# Side-chain swaps in a minibinder against a bacterial tautomerase

Target, a bacterial tautomerase: MPYLQLDTPFTHSVDAKRHLAKRLGEIYSVEMASNVNRLTVAIRELGEGGCWRCGDGEPYPAGILMCDIRIGRSAEKREALAWKLVAACQEILGFTKDNLNLEFTQHAGDEMFHTRYGGLSDEWREGEPDAFDTLAPSPDR

Starting minibinder: QTLLEAVDDLYDKLKAAGYNTQAASTIYRLKLKVRNGGELTDSDKSQMEAAKAELEAIAAKNPDVKDAYEELMSQ

Modelled complex:
């Protein structure tokens, strides 16, 4: 289950954070061909002095977006995703090209667990069906 | 020119003139916060004023920075 974690030293409104979470979900769903219901976004406001780019002179306040995802997508797909996720952070939360980085961590399929969809996941493969896409609404709803 | 395009241009001009500062980023972030309906805290206001003062001093010595700063502030 993909998990995106933004660490920010800045203060953002709840509405801006909600808007970003929605936009990151849309981007991820399209770029990774994944059901948006799989994605969790955390936005951690660490406070003034909480997150720094070490920089070439003095450290300066900056954020980082950690993207914890299932292994198997190419570097090209991951780079295309990264550009769009960073752009959303810039446009919605006011990051610029010099105060936000993105890092990937990748894990095996059986290192993610879905309480609703029957436990541990399989390894990623191109064109795989998504269990979230095959669940039907209750017939009595 | 969008607000983000204006700040990116100002940053590039600052770097070309030899300045390593987050003042342009601060102005962009706080202008966007206000555009999105947020309120500036007292700390935000102090950071905005410090960033403006720094950029105005640099702009006085650097015509390309001055033009980019004025474009950002016009947004």
């Amino acid at each position: 289950m993909p998990y995106l974690q933004l660490d920010t030293p800045f203060t953002h409104s709840v509405d801006a954070k909600r808007h970003l979470a929605k936009r990151l979900g849309e981007i991820y769903s399209v770029e990774m061909a994944s059901n948006v219901n799989r994605l969790t976004v955390a936005i951690r406001e660490l406070g003034e002095g909480g997150c720094w780019r070490c920089g070439d002179g003095e450290p300066y306040p900056a954020g980082i977006l950690m993207c914890d995802i299932r292994i198997g997508r190419s570097a090209e797909k991951r780079e295309a995703l990264a550009w769009k996720l960073v752009a959303a952070c810039q446009e919605i939360l006011g990051f610029t090209k010099d105060n936000l980085n993105l890092e990937f961590t990748q894990h095996a399929g059986d290192e993610m667990f879905h309480t609703r969809y029957g436990g541990l996941s399989d390894e990623w493969r191109e064109g795989e069906p998504d269990a979230f896409d095959t669940l039907a609404p209750s017939p009595d709803r | 020119q969008t607000l983000l395009e204006a700040v990116d241009d100002l940053y590039d001009k600052l770097k070309a003139a030899g300045y390593n500062t987050q003042a342009a980023s601060t102005i962009y972030r706080l202008k966007l916060k206000v555009r999105n309906g947020g309120e500036l805290t007292d700390s935000d206001k102090s950071q905005m004023e410090a960033a403006k003062a720094e950029l105005e001093a640099i702009a006085a010595k650097n015509p390309d920075v001055k033009d980019a700063y004025e474009e950002l502030m016009s947004q």

All structures and outcomes described here were predicted by computation, and none was measured in the laboratory.

Trial 1. The starting design served as the first baseline, and the swap was Tyr11→Phe in its first helix. Tyr11 had rested against target Lys97 and Asp98, hydrogen-bonding to the latter. With this swap, the binder was predicted to bind about as before, and the baseline stayed. Phe11 touched only Asp98, so the lost hydroxyl and its hydrogen bond had probably contributed little.

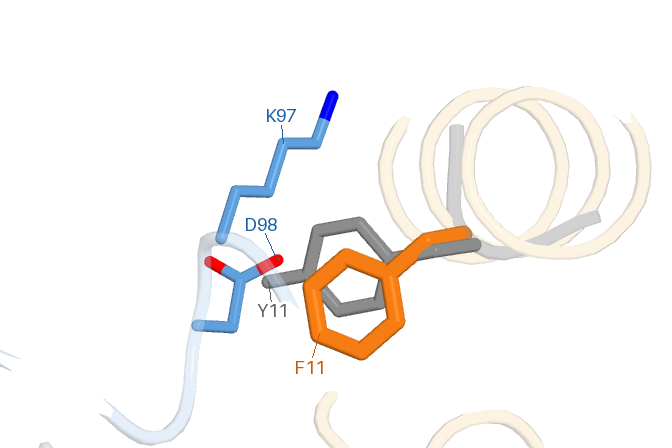
Tyr11→Phe beside target Lys97 and Asp98, with the old side chain in gray, the new one in orange and target residues in blue. These views use one predicted model apiece and draw its polar contacts as dashes; some don't hold up in repeat predictions, and the text doesn't count them.

Trial 2. Asp8→Ile replaced a first-helix residue that had only grazed target Lys97. The swap worsened predicted binding and was dropped. The variant could not be placed reliably on the target, so no contacts explained the loss, although a hydrocarbon side chain may have been a poor neighbor for the charged lysine.

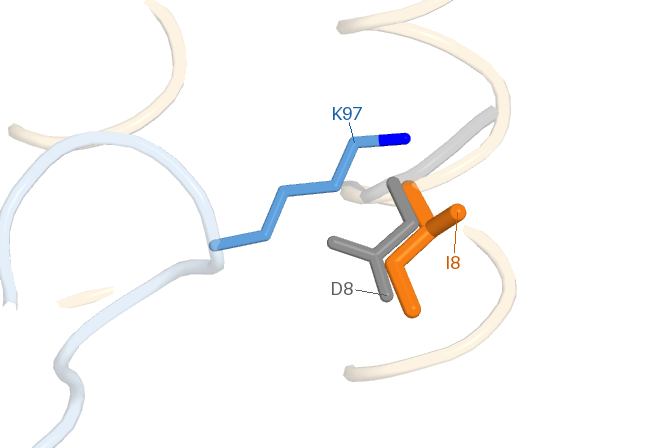
Asp8→Ile near target Lys97, with the variant overlaid on the baseline pose.

Trial 3. Gly38→Glu added a side chain to a binder loop position that had made no consistent target contact. The variant was expected to bind more avidly and became the baseline. Glu38 lay against target Ser13 and hydrogen-bonded to it, apparently reaching a polar partner unavailable to glycine.

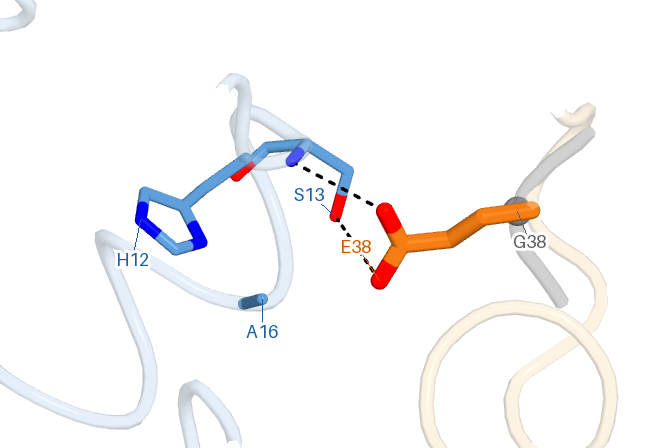
Gly38→Glu with target His12, Ser13 and Ala16.

Trial 4. Tyr11→Ile exchanged the ring beside target Lys97 and Asp98 for a branched aliphatic group. In this variant, the computed interaction was strongly favored, and the swap was carried forward. Ile11 touched target Thr96 as well as Lys97 and Asp98, while binder Lys15 gained a salt bridge to Asp98. The smaller side chain probably fitted this target loop better and left room for the charges to pair.

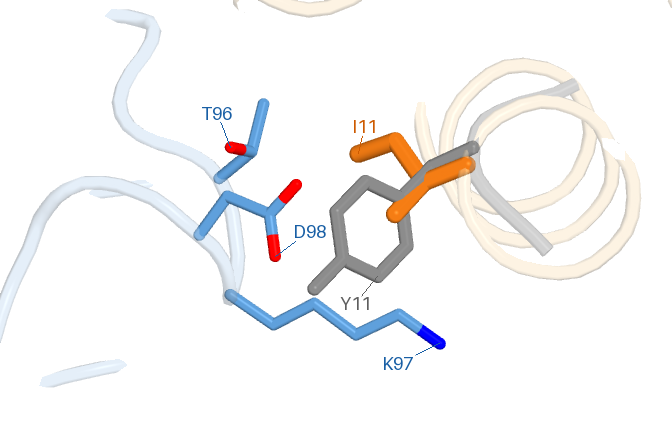
Tyr11→Ile with target Thr96, Lys97 and Asp98.

Trial 5. Glu38→Tyr altered the binder loop residue that had rested on target Ser13. Once the binder acquired it, the complex was predicted to be far less stable, so Glu38 remained. No dependable pose emerged to show why. The site may have suited a flexible acid better than a bulky ring.

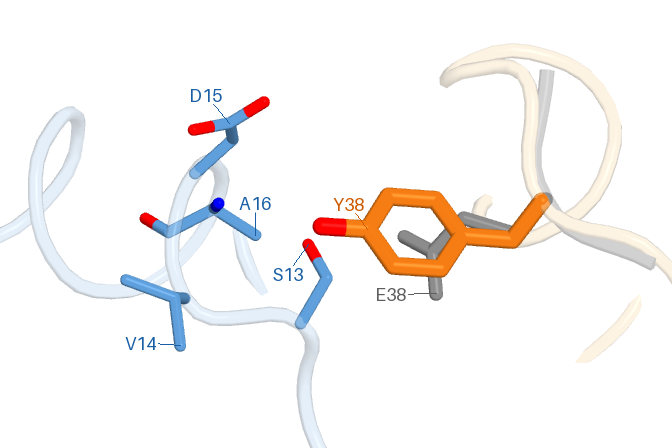
Glu38→Tyr overlaid on the baseline pose, near target Ser13, Val14, Asp15 and Ala16.

Trial 6. Gln22→Asp put a shorter, charged side chain where a binder loop had leaned on target Tyr60. So altered, the binder was predicted to bind much less readily, and the swap was discarded. Asp22 found no lasting contact, and the binder shifted on the target. Glutamine's reach to the tyrosine may have helped hold the binder in position.

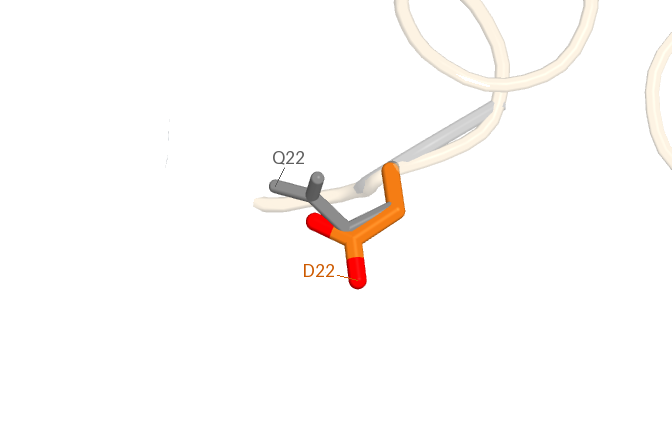
Gln22→Asp, with the old binder overlaid on the new pose and no target residue near enough to draw.

Trial 7. Tyr28→Leu changed the binder's second helix, where tyrosine had covered target Gly94, Phe95 and Thr96 and hydrogen-bonded to the backbone of Gln90. The swap greatly worsened modelled binding and was not kept. The variant's placement was uncertain, but leucine offered neither a flat ring nor a hydroxyl, and either loss could have mattered.

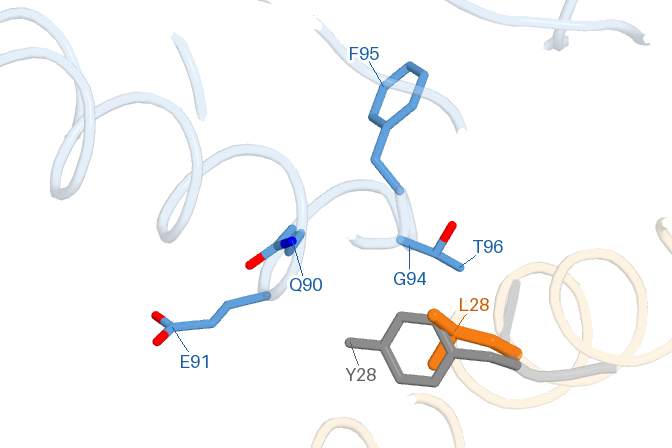
Tyr28→Leu with target Gln90, Gly94, Phe95 and Thr96.

Trial 8. Gln22→Gly removed the binder side chain that had lain against target Tyr60. The variant was expected to bind far less avidly than the baseline, which was retained. Gly22 scarcely reached Tyr60. Because this swap added no charge, it suggested that the missing contact was costly in itself, though a more flexible loop could also have contributed.

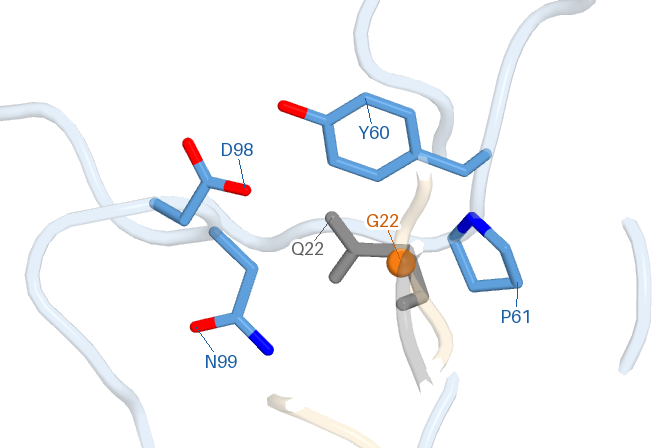
Gln22→Gly with target Tyr60, Pro61, Asp98 and Asn99.

Trial 9. Tyr28→Gln substituted a flexible amide for the side chain that had spanned target Gly94 to Thr96 and bonded to the Gln90 backbone. The computed interaction was strongly disfavored, and Tyr28 stayed. Gln28 still touched Gly94 and Thr96 but lost Phe95 and the hydrogen bond. Elsewhere, binder Arg29 lost contact with target Gly94, and binder Thr21 gained a hydrogen bond to target Asp98. That gain apparently could not make up for the tyrosine.

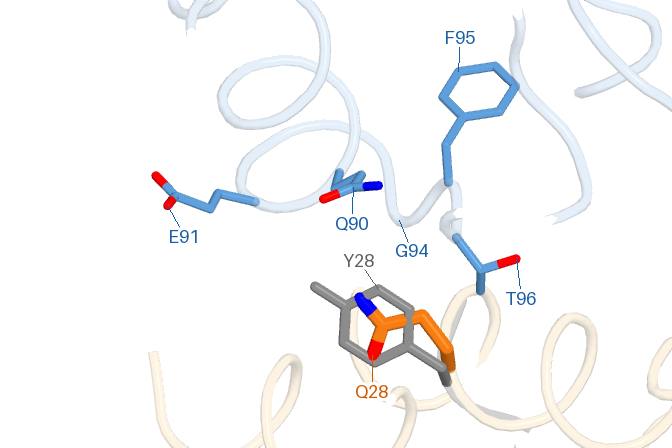
Tyr28→Gln with target Gln90, Gly94, Phe95 and Thr96.

Trial 10. Leu32→Val shortened a second-helix residue that had only brushed the target from Gln90 to Gly94. With valine in place, the complex was predicted to be more stable, and this variant became the baseline. Val32 settled against target Leu93 and Gly94. Binder Arg35 gained a salt bridge to target Glu91 and a hydrogen bond to its backbone, while binder Asn36 bonded to the backbone of target Ile92. The shorter side chain probably let this part of the helix sit more snugly.

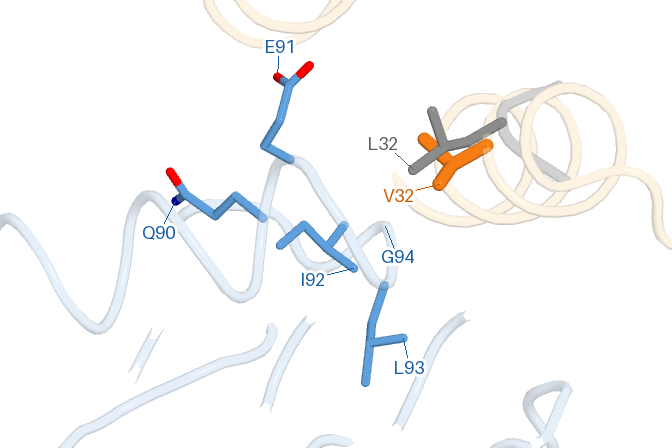
Leu32→Val with target Gln90 through Gly94.

Trial 11. Ile11→Tyr restored the starting residue where isoleucine had touched target Thr96, Lys97 and Asp98. The binder was now predicted to bind less readily, so Ile11 was kept. Tyr11 touched only Asp98, and the salt bridge from binder Lys15 to that residue disappeared. This supported the inference that isoleucine helped partly by accommodating a neighbor's interaction.

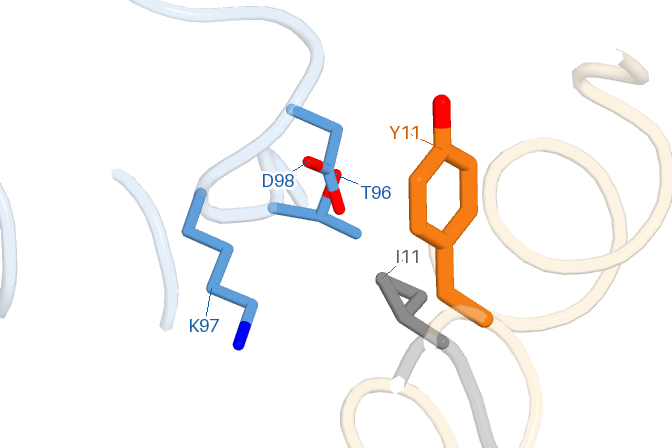
Ile11→Tyr with target Thr96, Lys97 and Asp98.

Trial 12. Tyr28→Lys placed a long, positive side chain where tyrosine had contacted target Gln90, Gly94, Phe95 and Thr96. The swap sharply worsened predicted binding and was set aside. Lys28 hydrogen-bonded to the Gln90 and Phe95 backbones and touched Gly94 and Thr96, and binder Thr21 bonded to target Asp98. However, binder Ile11 no longer packed against Asp98, nor binder Ser25 against Thr96. Added hydrogen bonds seemed a poor exchange for the fit that the ring provided.

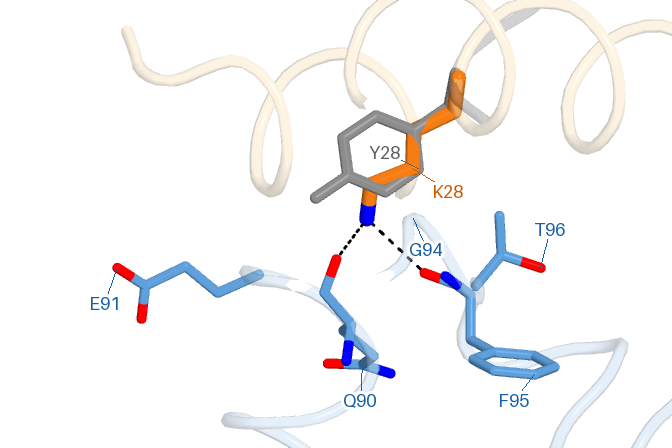
Tyr28→Lys with target Gln90, Gly94, Phe95 and Thr96.

Trial 13. Arg29→Glu reversed the charge of a second-helix residue that had lain against target Phe10 and Gly94. The variant was expected to bind far less avidly, leaving the baseline unchanged. It gave no trustworthy pose to interpret. In general, arginine's flat, positive end suits an aromatic face better than a carboxylate does, which may have applied here.

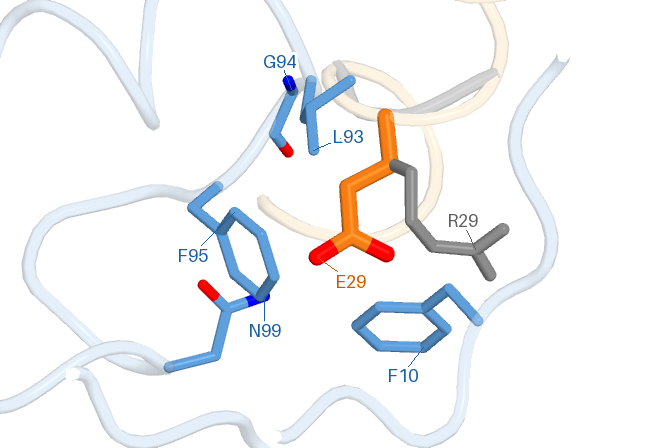
Arg29→Glu overlaid on the baseline pose, near target Phe10, Leu93, Gly94 and Phe95.

Trial 14. Gln22→Arg lengthened the binder side chain resting on target Tyr60 and made it positive. The modelled interaction was disfavored, and Gln22 remained. Arg22 kept the Tyr60 contact, perhaps explaining why the penalty was milder than with aspartate or glycine. However, binder Arg35 lost its salt bridge to target Glu91, a distant effect that the local contacts did not explain.

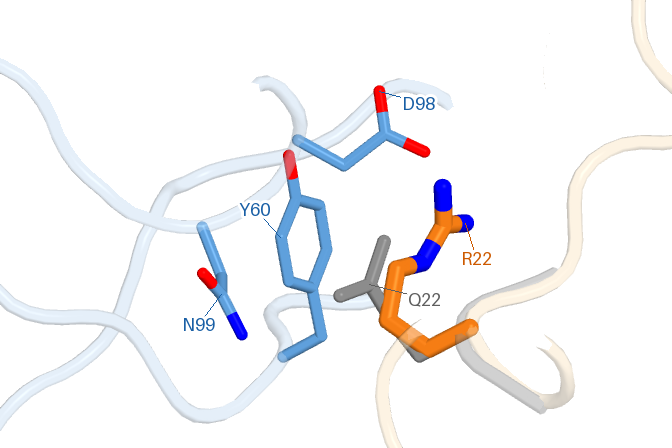
Gln22→Arg with target Tyr60, Asp98 and Asn99.

Trial 15. Val32→Lys introduced length and charge where the binder had nestled against target Leu93 and Gly94. With this swap, the complex was predicted to be much less stable, and Val32 was retained. No clear binding pose was found. Together with valine's advantage over leucine, the result suggested a tight site suited to a small nonpolar group.

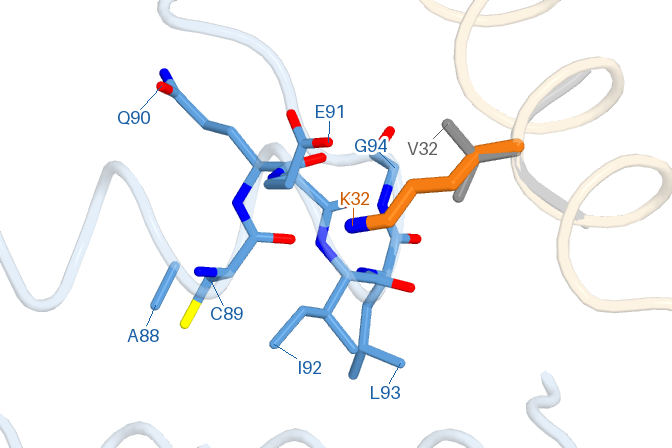
Val32→Lys overlaid on the baseline pose, near target Ala88 through Gly94.

Trial 16. Asp8→Asn neutralized a binder residue that by now rested against target Lys97. Carrying the amide, the binder was predicted to bind about as readily as before, and the baseline kept Asp8. Asn8 preserved the lysine contact. Since isoleucine had fared worse here, polarity or shape probably mattered more than negative charge.

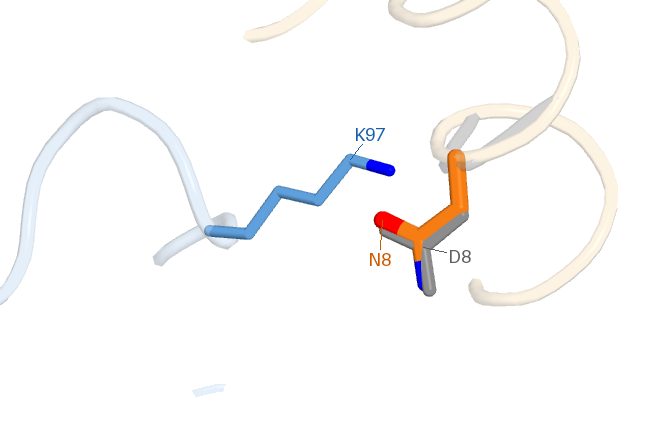
Asp8→Asn beside target Lys97.

Trial 17. Arg29→Val put a short, nonpolar side chain in place of the one reaching target Phe10 and Gly94. The swap greatly worsened computed binding and was rejected. As with glutamate, the pose was unresolved. A loss with a neutral residue suggested that arginine's own reach or positive charge was needed, beyond simply avoiding an acid.

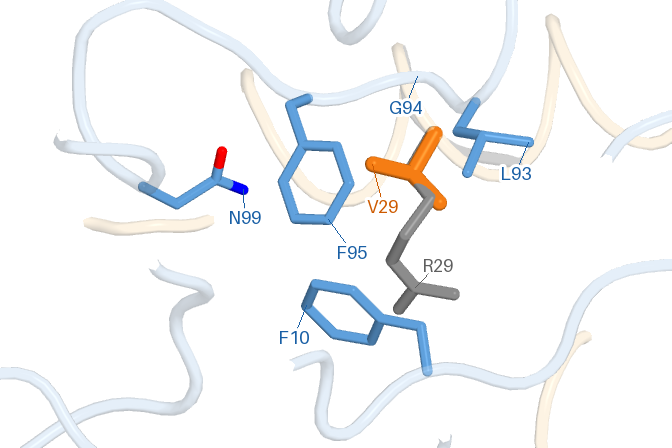
Arg29→Val overlaid on the baseline pose, near target Phe10, Leu93, Gly94 and Phe95.

The best design overall was the baseline set in trial 10, carrying Tyr11→Ile + Leu32→Val + Gly38→Glu. It was predicted to bind far better than the starting design, and its interface was modelled with confidence.

Final minibinder: QTLLEAVDDLIDKLKAAGYNTQAASTIYRLKVKVRNGEELTDSDKSQMEAAKAELEAIAAKNPDVKDAYEELMSQ

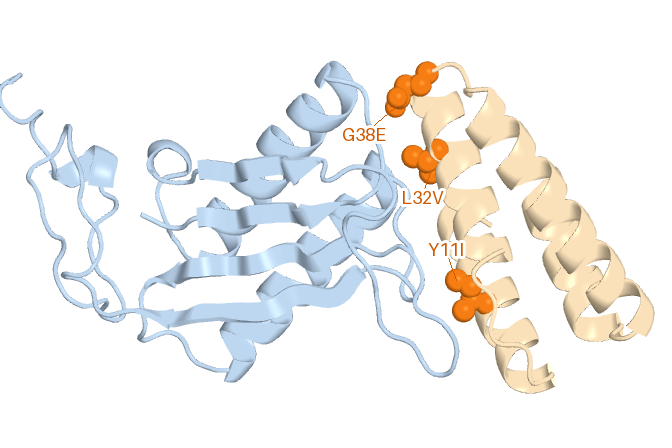
The whole final complex, with the target in pale blue, the binder in pale orange and the changed side chains Ile11, Val32 and Glu38 as orange spheres.

The predictions favored a binder that fitted closely along target Gln90 to Asp98, where a helix ended and a loop began. On the binder's second helix, they favored tyrosine at 28 for its ring and backbone hydrogen bond, a long, positive arginine at 29 against target Phe10, and a compact valine at 32. On the first helix, they favored isoleucine over tyrosine at 11 and a small polar residue, aspartate or asparagine, at 8. The smaller residues at 11 and 32 came with new salt bridges nearby, from binder Lys15 to target Asp98 and from binder Arg35 to target Glu91. In the binder's loops, the preferred residues were glutamine at 22, reaching target Tyr60, and glutamate at 38, beside target His12 and Ser13.

The predictions argued against trading the ring at binder position 28 for an aliphatic or flexible polar side chain, shortening Arg29, or shortening or charging Gln22. They also disfavored isoleucine at 8, lysine at 32 and tyrosine at 38.